The target is the AP complex subunit sigma from Neognathae.

Target sequence: MRFMLLFSRQGKLRLQKWYLATADKDKKKMVRELMQVVLARKPKMCSFLEWRDLKVVYKRYASLYFCCAIEGQDNELITLELIHRYVELLDKYFGSGLGQPEVNPKPP

Starting binder: DDDDIVLTLTSKVEDGNLIITIEDNDGNEVTVTVPIKDIKDVVVVKKKFEKYPDKELVIFIINDGGEYHAMAILRDKKKQ

This is the structural model for those sequences.
């Protein structure tokens, strides 16, 4: 995994996690560009896309987007499962305290 | 008119500990150390971020088959 972002539907970055040493200038450019690409996608589009030399796995939960940029050898489905676990933890420990989930069904 | 708070999280495993560093957009920093033997599946850690006394830092740690993943949010303290 190269990095993970948490940002709002309005394009407000809230968290970035960097797994590789990356210059701050490049971080800012990559974050801005990727958020723009993800936010432009229609709700029915799949949770996977290619961006630069990376694979991107993202999911919207209520007002938040979870977005992971991974390398070609990394597994997208495992990455999506990690995002699902984060969403479940947030829902469990904060519920309505994290902002309004628009869709928050319990997992089957 | 402050910018929204942006957290930058980094983590590493060193000497049997998961070391998590969380930095805001002004360079204020919090470090959390958790022994990996205490991370069975999921651990939630709450920490104060001195610059934001009305908020709390909540850190989620996931052990996925020996791989450790962490994320954090900064949220308003809960009212009773």

Every structure here is computed, and every verdict on binding is a prediction drawn from a modeled interface rather than a measurement.

When you put K to A at position 78 into the binder, predicted affinity holds about level. Neither lysine nor alanine makes a lasting contact with the target from this loop position. The starting design remains the incumbent, the best design so far, on which each trial builds.

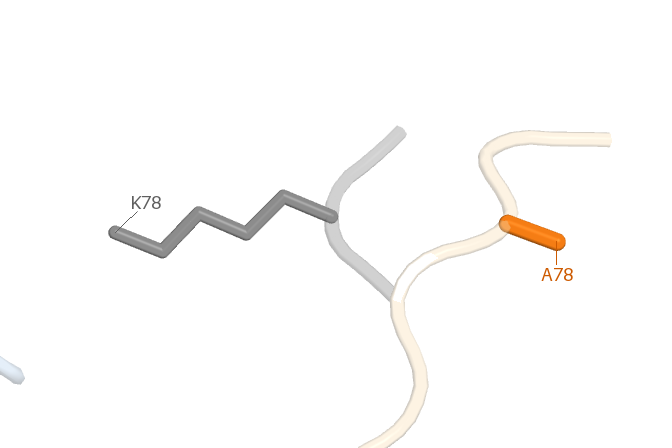
K to A at binder position 78, with no target residue near enough to draw; close-ups show old side chains gray, new ones orange and target residues blue. Only one of the repeated predictions is pictured each time, with dashes for its possible hydrogen bonds; a bond that most other predictions lack is treated as absent in the text.

As far as predicted binding goes, L to R at position 7 is detrimental. L7, in the binder's first strand, forms backbone-to-backbone hydrogen bonds with target R14 and Q16. Arginine still bonds to both backbones, but the pairing with R14 changes. Placing a positive charge beside another arginine may be the cost.

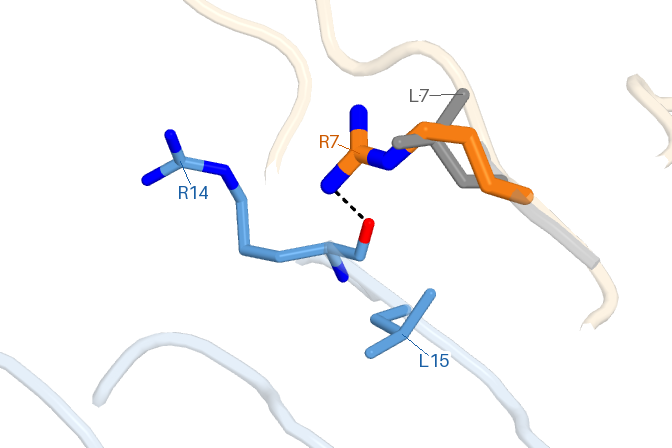
L to R at binder position 7, with target R14 and L15.

D to Y at position 76 likely leaves the binder neither tighter nor looser than the incumbent. At this site in the sixth strand, neither side chain engages the target consistently.

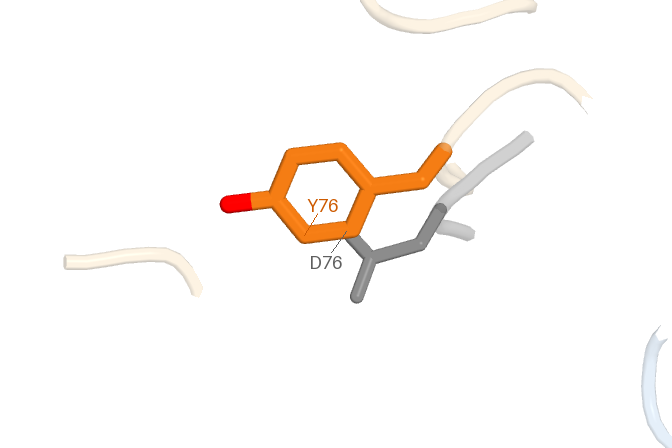
D to Y at binder position 76, with no target residue near enough to draw.

For H to E at position 69 together with A to I at position 70, the predicted change in binding is negligible. In the sixth strand, E69 keeps the histidine's contact with target L82 and adds a hydrogen bond to Y19. I70 retains the backbone hydrogen bond to target Y86 but loses the one to K17. Gain and loss may cancel, and neither substitution is kept.

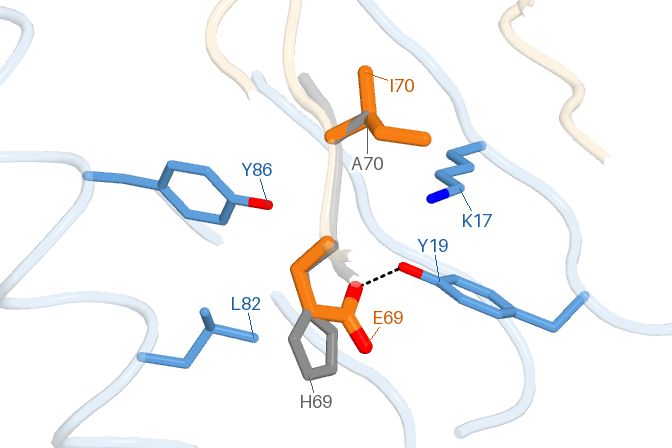
H to E at binder position 69 and A to I at position 70, with target K17, Y19, L82 and Y86.

Taken on its own, I to A at position 62 appears to disfavor binding in the model. From the fifth strand, I62 rests against the target's helical residues L82, R85, Y86 and L89. Alanine only grazes L82, R85 and Y86 and no longer reaches L89, which suggests that this site needs nonpolar bulk.

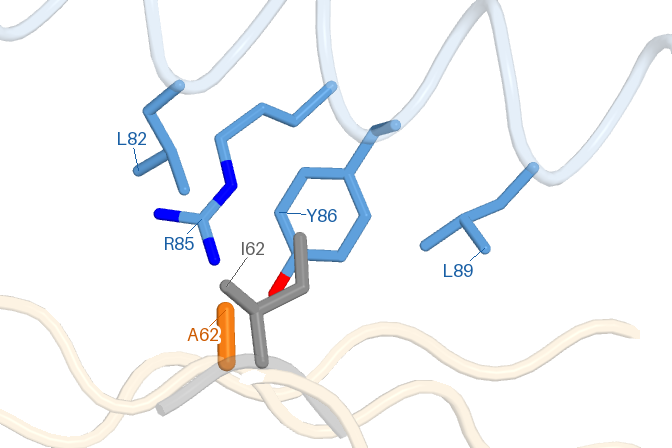
I to A at binder position 62, with target L82, R85, Y86 and L89.

The mutant with N to Q at position 63 is expected to bind much as the incumbent does. Both amides merely brush target R85, so the extra length seems to add nothing.

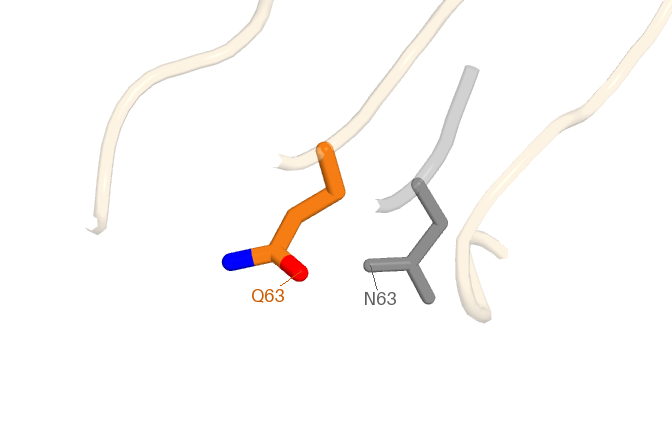
N to Q at binder position 63, with no target residue near enough to draw.

When you put F to Y at position 60 into the binder, predicted affinity falls. F60, in the fifth strand, lies against target L89, L90 and Y93. Tyrosine meets Y86 and L89 instead, perhaps because its polar hydroxyl is hard to accommodate on this hydrophobic patch.

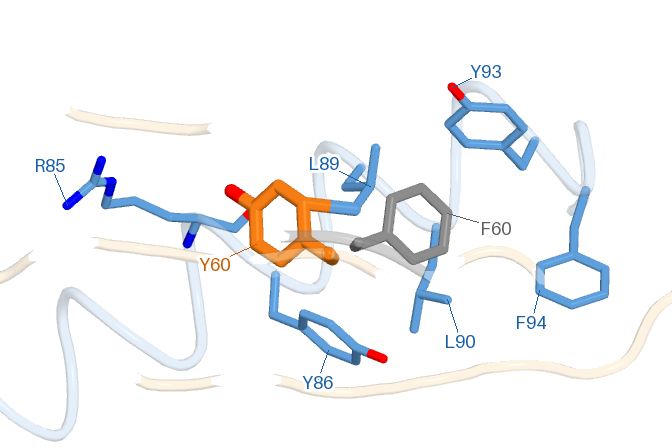
F to Y at binder position 60, with target Y86, L89, L90 and Y93 among the residues drawn.

For modeled binding, I to E at position 62 is detrimental. The isoleucine sits on target L82, R85, Y86 and L89, but the glutamate variant yields no reliable placement, so its contacts cannot be read. Burying a charge among largely nonpolar neighbors is a plausible penalty, even with R85 nearby.

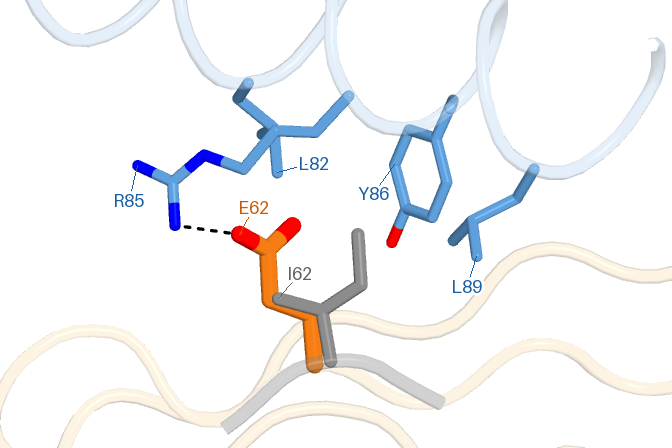
I to E at binder position 62, with target L82, R85, Y86 and L89.

L to F at position 9 likely makes the binder looser than the incumbent. L9, in the first strand, pairs its backbone with target Q16 and W18 and leans on K17. Phenylalanine keeps all of this and adds packing against L15 and Q16, so the contacts do not explain the decline.

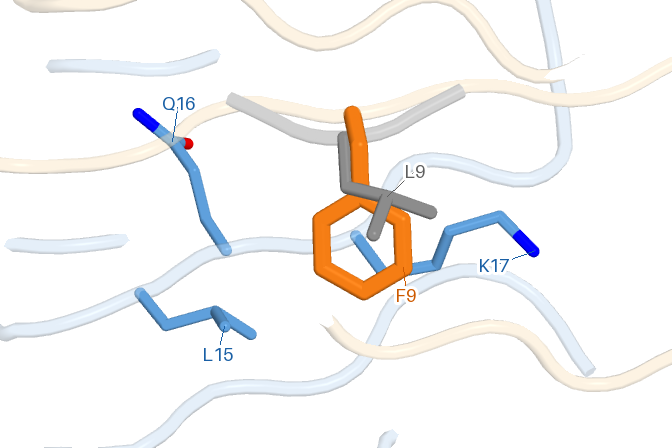
L to F at binder position 9, with target L15, Q16 and K17.

For V to Y at position 58 together with R to Y at position 75, the predicted change in binding is an increase. V58, in the fifth strand, has no stable contact, whereas Y58 reaches target Y93 and F94. Y75 lies against F94, as the arginine did. Aromatic rings plausibly suit this aromatic end of the helix, though neither substitution can be credited alone. The gain comes despite the loss of a salt bridge between binder D4 and target K12, and this design becomes the incumbent.

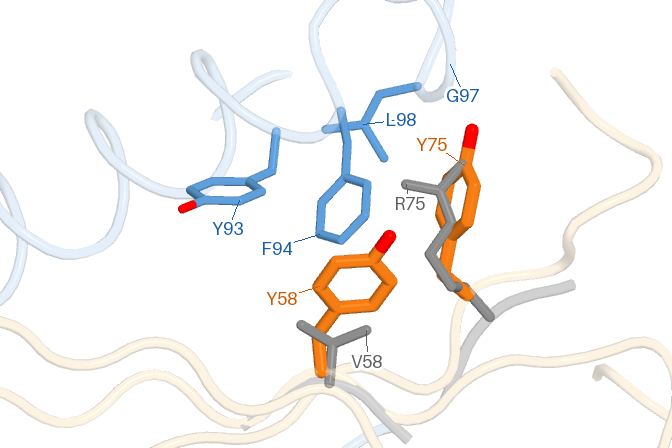
V to Y at binder position 58 and R to Y at position 75, with target Y93, F94, G97 and L98.

By itself, I to V at position 73 appears to weaken modeled binding. In the incumbent's sixth strand, I73 spans target L90 and F94. Valine, a carbon shorter, touches only F94, probably leaving the patch less well filled. The return of the salt bridge from binder D4 to target K12 does not make up for it.

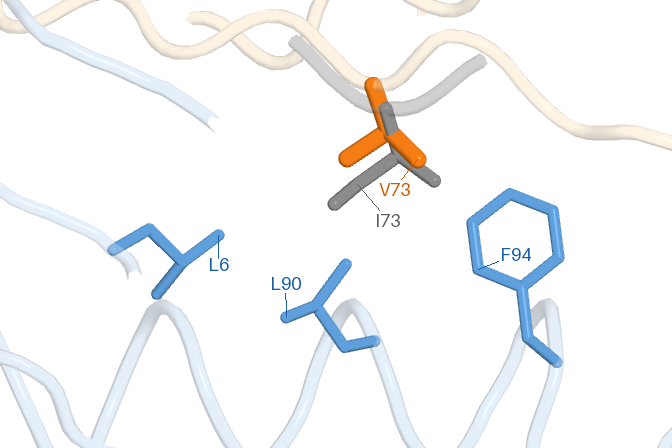
I to V at binder position 73, with target L6, L90 and F94.

The mutant with H to D at position 69 is predicted to bind more tightly than the incumbent. Histidine only rests on target L82. Aspartate keeps that contact, forms a salt bridge with K17, hydrogen-bonds to Y19 and Y86, and nestles against Y19. This seems to outweigh losing binder S11's hydrogen bond to target K17 and binder F60's contact with target Y86. The earlier glutamate, tried alongside I70, made no such salt bridge, so length may matter as well as charge. The D69 design is the new incumbent.

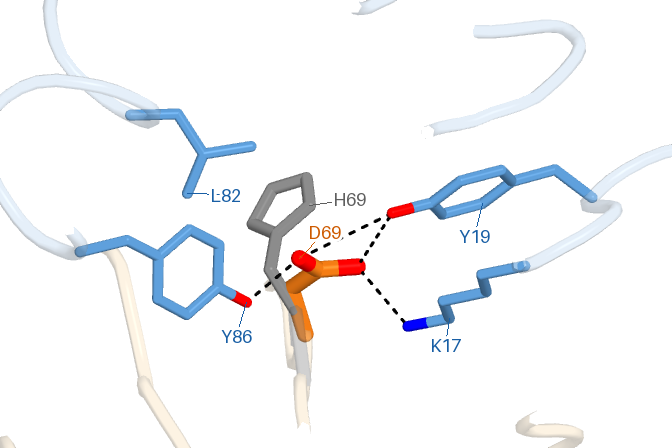
H to D at binder position 69, with target K17, Y19, L82 and Y86.

When you put D to Y at position 76 into this incumbent, predicted affinity stays about the same. The aspartate has no lasting partner, while tyrosine now lies along target N104, P105, K106 and P107. That stretch near the chain's end may be too mobile to reward packing, and the substitution is not kept.

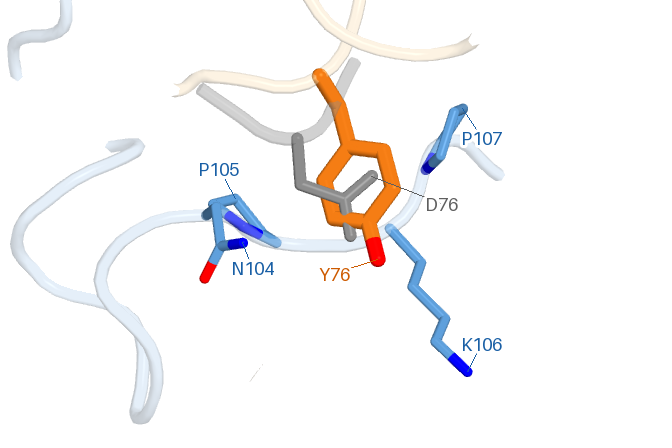
D to Y at binder position 76, with target N104, P105, K106 and P107.

As far as predicted binding goes, I to V at position 62 together with D to F at position 69 is strongly detrimental. V62 touches target L82, R85 and Y86 but gives up L89. F69 keeps contact with L82 and has a backbone hydrogen bond to Y86, but loses the K17 salt bridge and the Y19 interactions. Elsewhere, binder A70 loses its bond to target K17, and binder I73 slips off target F94. Either substitution could contribute to the drop.

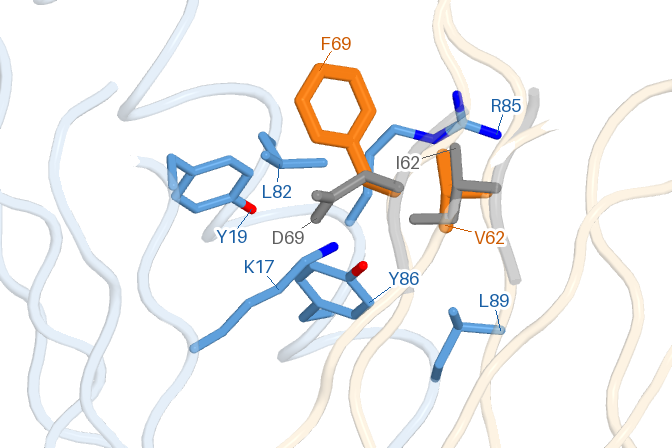
I to V at binder position 62 and D to F at position 69, with target K17, Y19, L82, R85, Y86 and L89.

L to H at position 9 together with Q to W at position 80 likely makes the binder far looser. H9 touches target L15 and K17 but lacks the leucine's backbone pairing with Q16. At the binder's tail, Q80 only skims target P101, whereas W80 settles on L64 and F94. Disturbed strand pairing is a plausible cause, but the two effects cannot be separated.

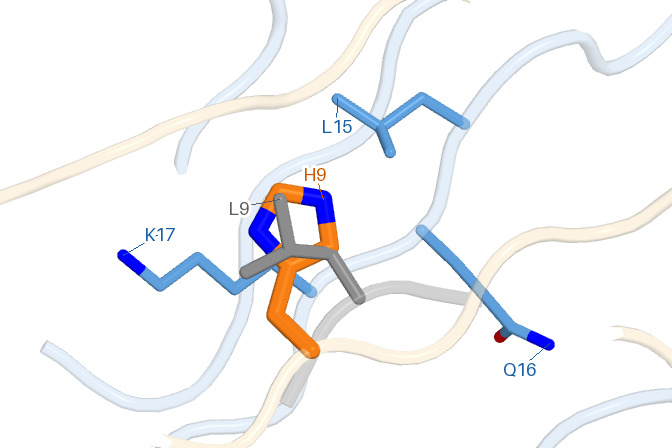
L to H at binder position 9, with target L15, Q16 and K17.

For T to Y at position 8 together with F to I at position 60, the predicted change in binding is a decrease. Y8 packs against and hydrogen-bonds to target Q16, as the threonine did. I60 keeps target L89 and L90 and picks up Y86, but loses Y93 and F94. Losing these aromatic partners may be responsible, although this trial does not isolate it.

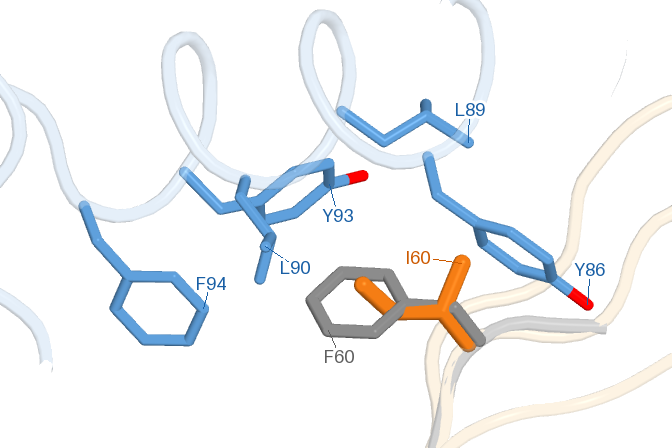
F to I at binder position 60, with target Y86, L89, L90, Y93 and F94.

The best design overall carries V to Y at position 58, H to D at position 69 and R to Y at position 75. It is predicted to bind far better than the starting design, with a confidently modeled interface.

Final binder: DDDDIVLTLTSKVEDGNLIITIEDNDGNEVTVTVPIKDIKDVVVVKKKFEKYPDKELYIFIINDGGEYDAMAILYDKKKQ

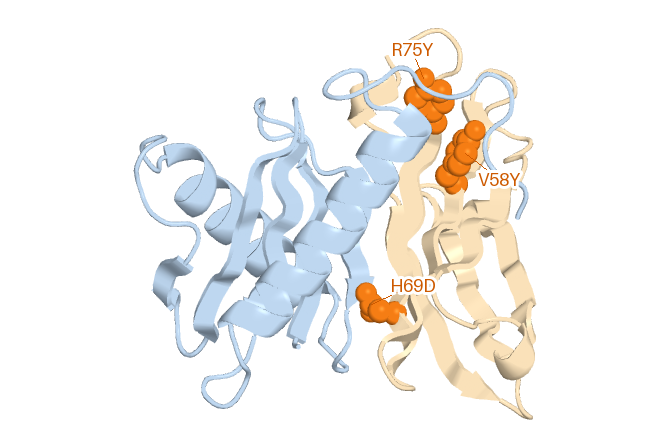
The final complex, with the target pale blue, the binder pale orange and the side chains that differ from the start as orange spheres.

Against this target, the predictions favor a binder that pairs with an exposed strand and covers the neighboring helix. Binder positions 7 to 9 supply backbone hydrogen bonds to target R14 and Q16, with leucine preferred at 7 and 9. The target helix from L82 to F94 calls for well-fitted nonpolar side chains: isoleucine at binder positions 62 and 73 and phenylalanine at 60, supported by V42, V44 and M71. Tyrosines at 58 and 75, favored as a pair, cover target F94. At binder position 69, a short acidic side chain suits target K17, Y19 and Y86, while binder D3 and D41 form salt bridges with target R14 and R85.

The predictions argue against shrinking the side chain at binder position 62 or 73, placing an acid at 62, adding a hydroxyl at 60, or putting arginine at 7 or an aromatic ring at 9. The substitutions tried at 63, 76 and 78 offer no clear predicted gain, even when they add contact.